User: A tyrosine on a strand of the target, UPF0125 protein CRV09_01435 from Erwiniaceae, meets both helices of a 94-residue minibinder. What surrounds it?

Target: MYDSNISVELVYAFPRKCYHFYIALNNNYTTVKQLIEKSGILQLHKEINLCSNKVGIHGKLVELETLVKEGDRIEIYRSLFLSPMELRRQRIKNFAKRK

Starting binder: SRAARLAVEQQMEDTFAASSRRQTRLAKKIKKAKRAAKKGGGAARRLLKRLMNQLKRVNNRHYRRLKKLSKRLDRAEVEELLEEAAGGGDDHHH

A model of the two together, with the target as the first chain:
């Protein structure tokens, strides 16, 4: 493959916290989905669900199959639902309250 | 325990901050090297390749470290919440 060494920016923001990654890619055929999976952000933020979280590039919503290009800023928007970790904490907390 | 959870949370924040600073510094150098390489700099192209490989290694190391810390955090959180559930979650009374 042509040496298409590109770098892209990945952002996931909460109101008081912003996670900012710069990711090196070996090609120019990487989709938004593949980028997010390669970034490690899903290990950092298990509440992110690509089926429910919306994603954008430069402020415009895109599909997960969209190809990224040099200098793109890919943005993961927070879910409208509680995170899986928050839901787990809530269930345990509710169980403790019933004791 | 609460102390164990807070310690792991601090380690994750420190890891992220350190990696983010290094990634940002590399990204600035990469942007400059890409501009120079466009103007026909063979040395700039070699530097760009080295910087991109560095960023790739930083990305891989960061992912692995976060994965390990995330598992430790999960265990600490569950242990703390289960302790609260078993004891009514009130260890600050007396």
């Amino acid at each position: 493959m042509y040496d298409s060494n590109i770098s892209v920016e990945l952002v996931y923001a909460f109101p008081r916290k912003c996670y900012h990654f710069y990711i090196a890619l070996n090609n120019n055929y990487t989709t938004v989905k593949q980028l997010i999976e390669k970034s490690g952000i899903l290990q950092l933020h298990k509440e992110i669900n690509l089926c429910s979280n919306k994603v954008g590039i430069h402020g415009k919503l895109v599909e997960l199959e969209t190809l990224v290009k040099e200098g793109d800023r890919i943005e993961i928007y927070r879910s409208l639902f509680l995170s899986p970790m928050e839901l787990r904490r809530q269930r345990i907390k509710n169980f403790a309250k019933r004791k | 325990s609460r102390a164990a959870r807070l310690a792991v949370e601090q380690q994750m924040e420190d890891t992220f901050a350190a990696s983010s600073r290094r990634q940002t510094r590399l990204a600035k150098k990469i942007k400059k090297a890409k501009r120079a390489a466009k103007k026909g700099g063979g040395a700039a192209r070699r530097l760009l390749k080295r910087l991109m490989n560095q960023l790739k290694r930083v990305n891989n190391r960061h992912y692995r470290r976060l994965k390990k810390l995330s598992k430790r955090l999960d265990r600490a959180e569950v242990e703390e919440l289960l302790e609260e559930a078993a004891g009514g979650g009130d260890d600050h009374h007396h």

Expert: That is target Tyr22, which ends an aromatic run with Tyr19, His20 and Phe21. Target Leu44 lies on a nearby helix. All structures and binding outcomes here are computed predictions, with nothing measured.

User: Is the binder's Ala27 to Val candidate worse at binding than the start, our initial incumbent?

Expert: Yes, it is predicted to be far worse. Ala27, on the first helix, rests against target Tyr22, and with valine no reliable complex emerges. The branched side chain probably lacks room.

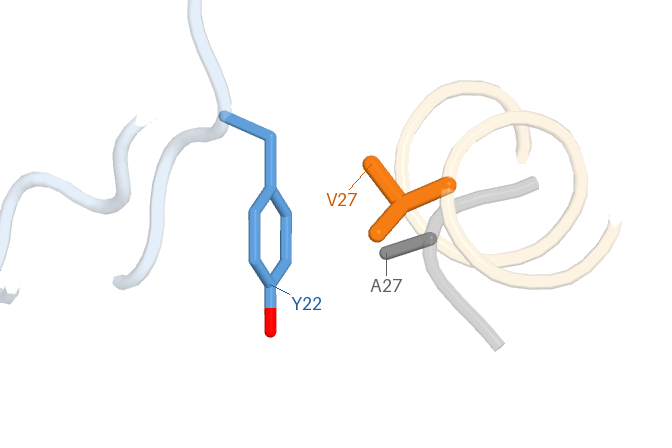
Ala27 to Val beside target Tyr22, with the old side chain gray, the new one orange and target residues blue. Here and below, any dashes link polar atoms that lie close in one sampled model; the text follows the consensus of the predictions, so the two can differ.

User: Briefly: Glu84 to Lys and binding?

Expert: It impairs predicted binding. Neither residue at this second-helix position keeps hold of the target. Binder Met52 loses touch with target Ala24, but the local contacts offer no explanation.

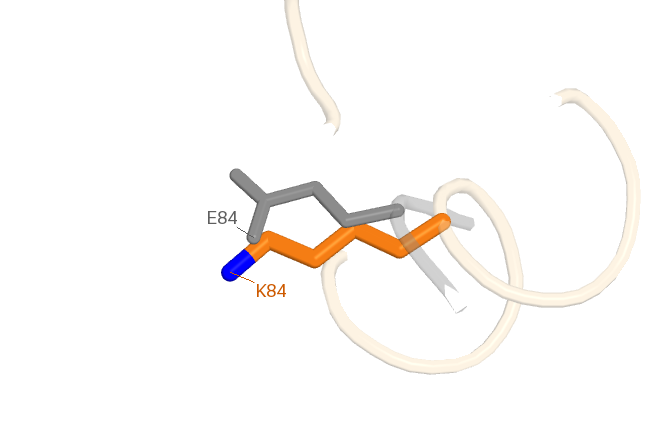
Glu84 to Lys, with the old binder overlaid on the new pose and no target residue close enough to draw.

User: Is Lys34 to Arg predicted to strengthen or weaken binding?

Expert: To strengthen it, making this the incumbent. On the first helix, arginine keeps lysine's packing and salt bridge with target Glu70 and adds a hydrogen bond to the backbone of target Asn5. Its broad charged tip plausibly links the two loops.

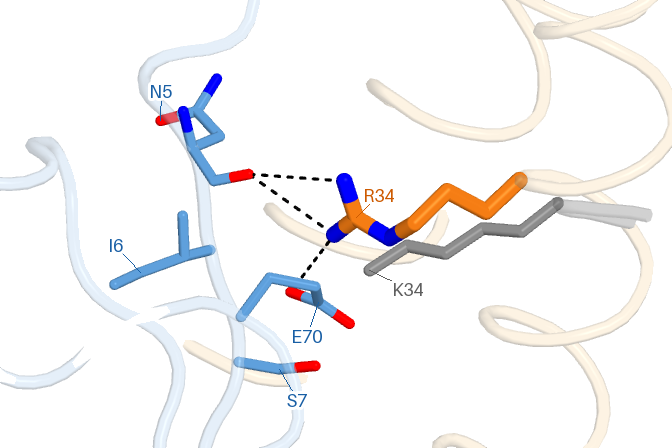
Lys34 to Arg among target Asn5, Ile6, Ser7 and Glu70.

User: Does Ser20 to Tyr bind worse than the incumbent?

Expert: Yes, it is predicted to. This first-helix serine hydrogen-bonds to the backbone of target His20, whereas tyrosine lies against target His20 and Tyr22. The rigid ring may fit the strand awkwardly.

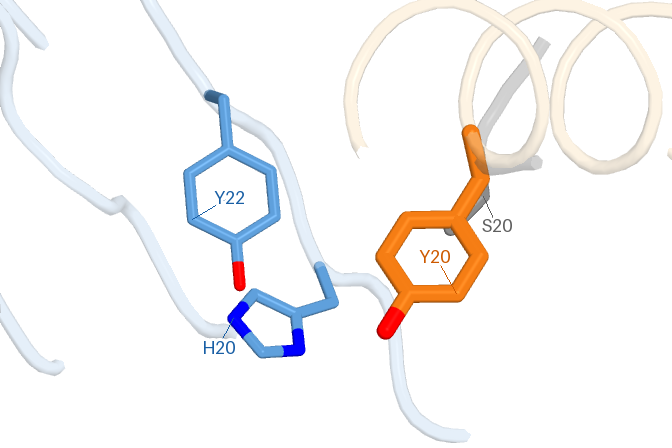
Ser20 to Tyr beside target His20 and Tyr22.

User: In short, Glu13 to Ala and binding?

Expert: It greatly impairs predicted binding. Glu13, on the first helix, forms a salt bridge with target Lys17 and both touches and hydrogen-bonds to target Tyr19. Alanine can make neither polar link, which may be why no dependable pose remains.

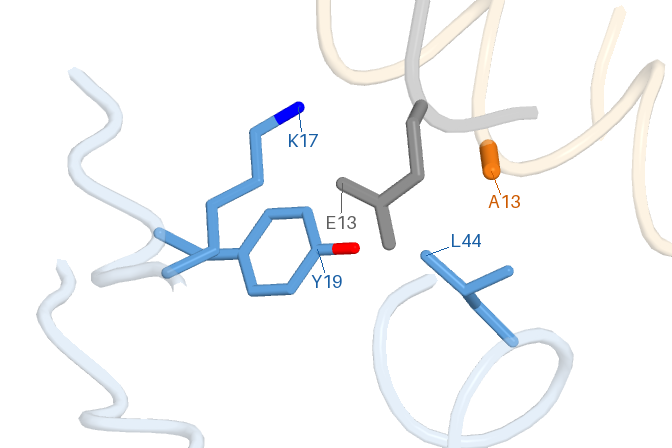
Glu13 to Ala near target Lys17, Tyr19 and Leu44.

User: Should Phe16 to Thr with Leu55 to Val strengthen or weaken binding?

Expert: The pair is predicted to weaken it sharply. Phe16 on the first helix contacts target Tyr19 and Phe21, while Leu55 on the second contacts target Tyr22 and Ala24. The candidate has no convincing placement, and neither replacement can be blamed alone.

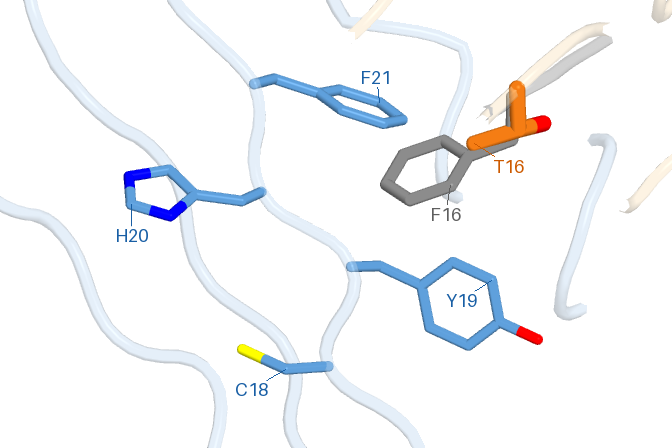
Phe16 to Thr, overlaid on the earlier pose, near target Tyr19 and Phe21.

User: Is Phe16 to Asp worse than the incumbent?

Expert: Yes, modelled binding is far worse, and the binder's position becomes uncertain. Setting a carboxylate where phenylalanine meets target Tyr19 and Phe21 probably strips water from the charge without compensation.

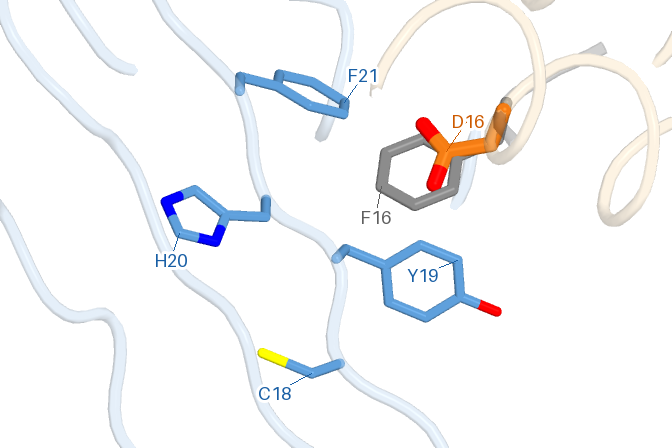
Phe16 to Asp, overlaid on the earlier pose, near target Tyr19 and Phe21.

User: Briefly: Phe16 to Ile and binding?

Expert: It impairs computed binding. Isoleucine keeps target Tyr19 but trades Phe21 for Leu44, while binder Arg34 gains a salt bridge with target Asp3. Being nonpolar is apparently not enough, and the branched shape may fit poorly.

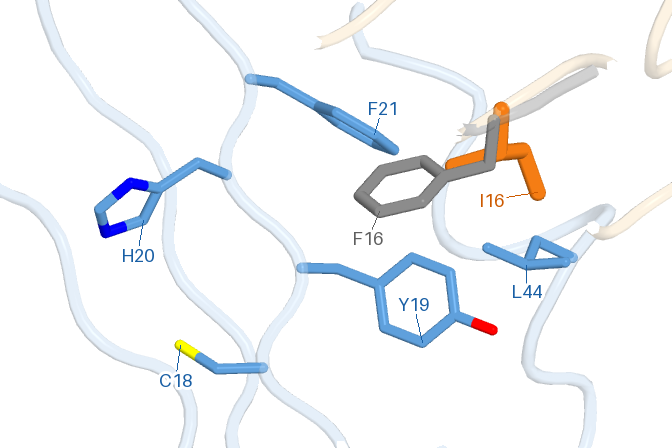
Phe16 to Ile among target Tyr19, Phe21 and Leu44.

User: Is Leu55 to Arg expected to strengthen or weaken binding?

Expert: To weaken it greatly, with no trustworthy pose. Leucine covers target Tyr22 and Ala24, a largely nonpolar patch that probably cannot accommodate a long, charged side chain.

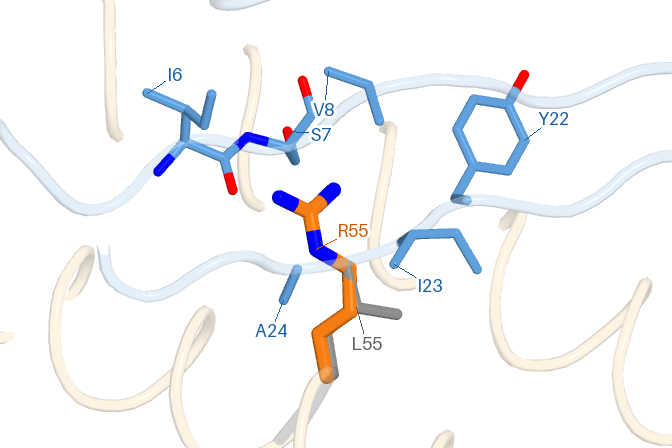
Leu55 to Arg, overlaid on the earlier pose, near target Tyr22, Ile23 and Ala24.

User: Is Glu13 to Gln with Arg45 to Ala worse than the incumbent?

Expert: Yes, far worse in prediction, without a reliable complex. Neutral glutamine cannot keep the salt bridge to target Lys17, while Arg45, on the second helix, has no lasting target contact. That points toward position 13, though this candidate cannot separate the two.

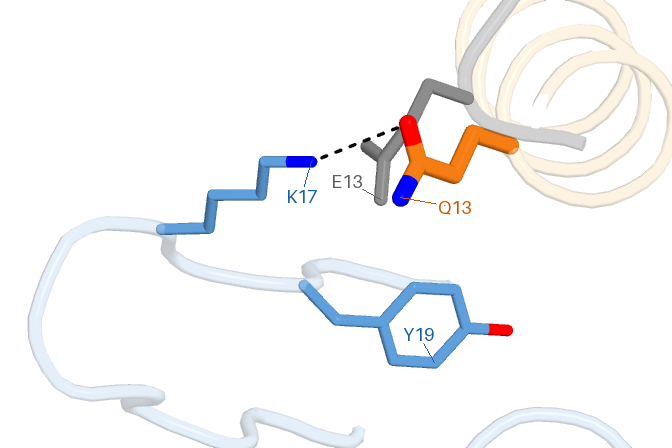
Glu13 to Gln beside target Lys17 and Tyr19.

User: What do Met52 to Leu and Leu55 to Ser together do to binding?

Expert: They severely impair predicted binding, leaving the pose unresolved. Met52, on the second helix, spans target Asn5, Ile6, Ser7 and Ala24, next to the patch under binder Leu55. Shortening both side chains may hollow out this surface, but their separate effects are unknown.

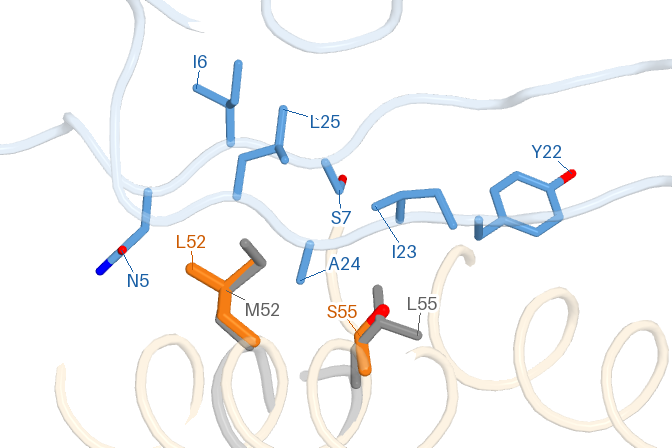
Met52 to Leu and Leu55 to Ser, overlaid on the earlier pose, near target Asn5, Ile6, Ser7, Tyr22 and Ala24.

User: Is Phe16 to Ala predicted to strengthen or weaken binding?

Expert: To strengthen it greatly, so Ala16 joins Arg34 in the incumbent. Alanine touches target Tyr19 and Leu44, giving up target Phe21, which binder Ser20 now reaches. Isoleucine has the same partners as alanine yet fares worse, suggesting that a small, uncharged side chain lets the helix settle closer.

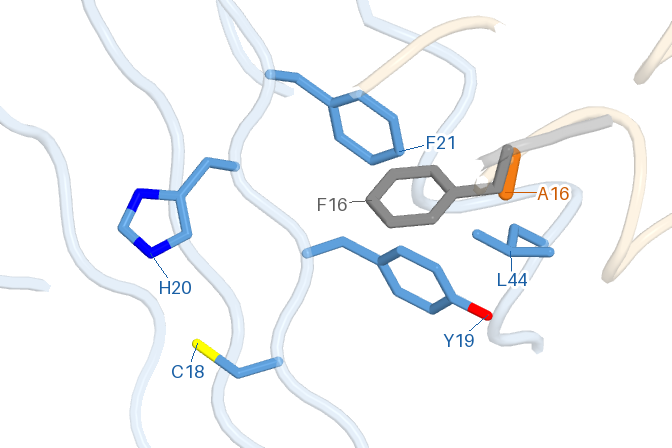
Phe16 to Ala among target Tyr19, Phe21 and Leu44.

User: Is Ser20 to Met with Thr24 to Arg worse than that incumbent?

Expert: No, predicted binding is better, and both are carried forward. Methionine exchanges serine's hydrogen bond for packing across target Tyr19, His20 and Phe21. A turn along, arginine leans on target Tyr22, which threonine only grazes. Binder His62 gains a hydrogen bond to the backbone of target Ser39, and binder Glu13 takes over from Ala16 against target Tyr19. Fuller coverage of the strand may explain the gain, which belongs to the pair.

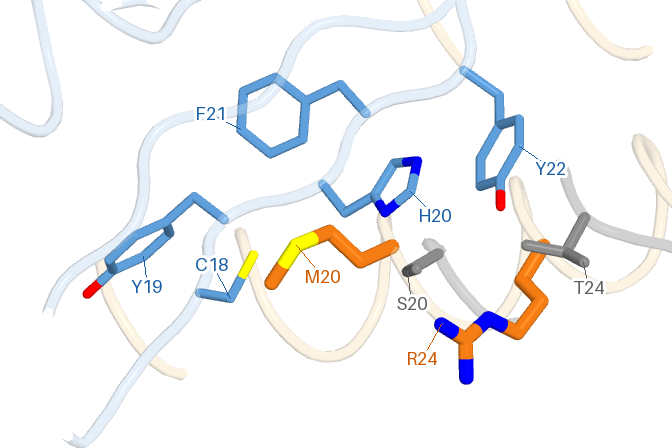
Ser20 to Met and Thr24 to Arg along target Tyr19, His20, Phe21 and Tyr22.

User: Briefly: Glu9 to Asp and binding?

Expert: Essentially no predicted effect, so the incumbent stays. This first-helix replacement preserves the charge, and neither residue engages the target consistently.

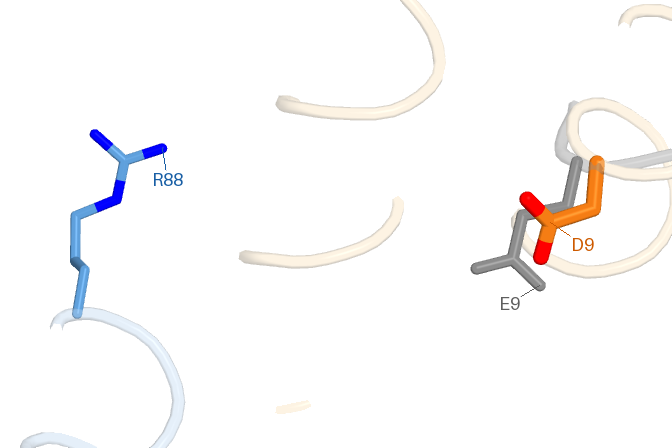
Glu9 to Asp near target Arg88.

User: Should Arg24 to Tyr strengthen or weaken binding?

Expert: Neither; predicted binding stays about the same, and Arg24 remains. Both side chains lie against target Tyr22, so the positive charge seems dispensable.

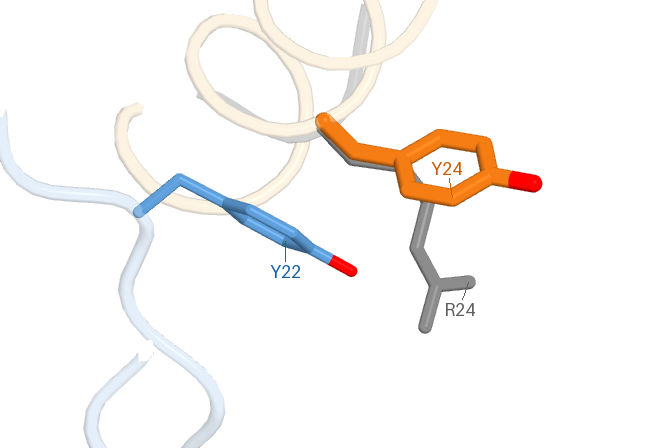
Arg24 to Tyr beside target Tyr22.

User: Is Glu13 to Lys worse than the incumbent?

Expert: Yes, computed binding is worse. Lysine loses the links to target Lys17 and Tyr19, again suggesting that a carboxylate suits this spot. The contacts do not explain why alanine costs more, though that replacement is made in a different incumbent.

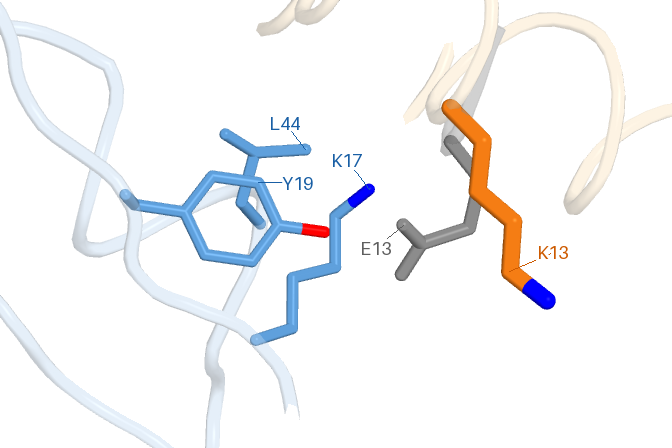
Glu13 to Lys near target Lys17, Tyr19 and Leu44.

User: In short, what does Met20 to Tyr with Leu55 to Ile do?

Expert: It greatly impairs predicted binding. Tyrosine keeps target His20 but leaves Tyr19 and Phe21 for Tyr22, while isoleucine keeps target Tyr22 and loses Ala24. Binder Ala16, Gln23 and Met52 also part from target Leu44, Phe21 and Ser7, respectively. Although binder Arg34 regains its bond to the target Asn5 backbone, the pair seems to loosen packing along both helices.

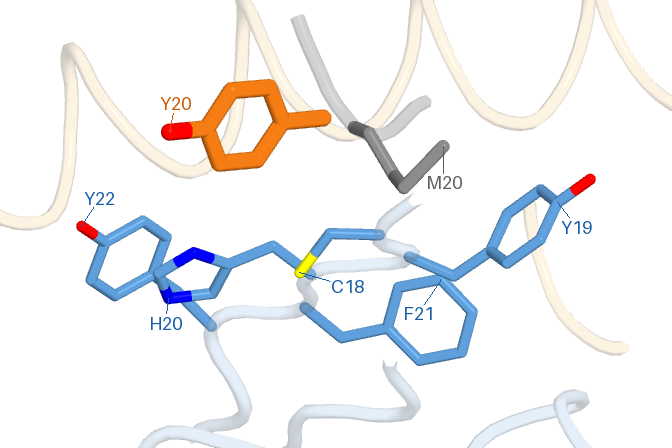
Met20 to Tyr along target Tyr19, His20, Phe21 and Tyr22.

User: Is Glu9 to Asp with Leu81 to Glu predicted to strengthen or weaken binding?

Expert: Neither; the prediction is about level, and the incumbent stays. Position 9 still has no stable partner. On the second helix, position 81 swaps packing against target Ile92 for a salt bridge with target Arg88, while binder His62 loses its bond to target Ser39. These changes may cancel.

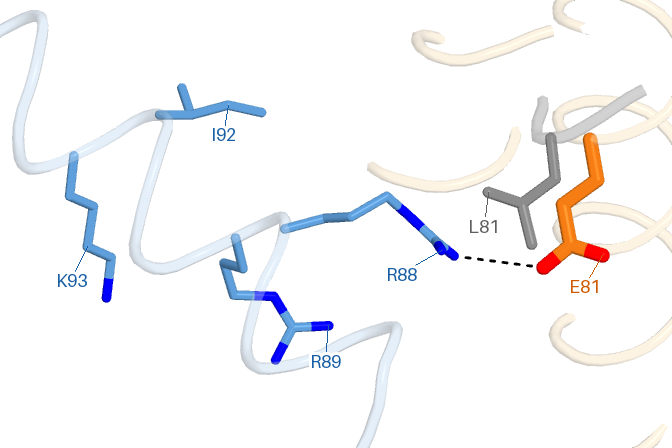
Leu81 to Glu near target Arg88, Arg89, Ile92 and Lys93.

User: Which candidate ranks best overall?

Expert: The one combining Phe16 to Ala, Ser20 to Met, Thr24 to Arg and Lys34 to Arg. Its interface is confidently modelled, and its predicted binding is far better than the start's.

Final binder: SRAARLAVEQQMEDTAAASMRRQRRLAKKIKKARRAAKKGGGAARRLLKRLMNQLKRVNNRHYRRLKKLSKRLDRAEVEELLEEAAGGGDDHHH

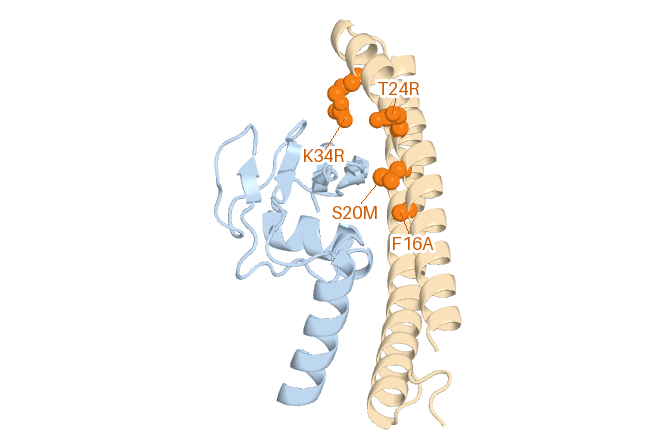
The final complex, with the target pale blue, the binder pale orange and side chains that differ from the start as orange spheres.

User: What does this target want from a binder?

Expert: The predictions favor a close fit along its aromatic strand. On the binder's first helix, that means glutamate at 13 for target Lys17 and Tyr19, small alanines at 16 and 27, and arginine at 34 for target Glu70. Flexible methionine at 20 is favored alongside arginine or tyrosine at 24.

On the second helix, they favor keeping nonpolar Leu55 against target Tyr22 and Ala24, probably with Met52 beside it. Binder Gln23 and Asn59 hydrogen-bond to the strand's backbone, and binder Asp74 pairs with target Lys46, though no candidate tests them.

The predictions disfavor losing the acid at 13, bulk or negative charge at 16, tyrosine at 20, valine at 27, arginine at 55 and, for unclear reasons, lysine at 84.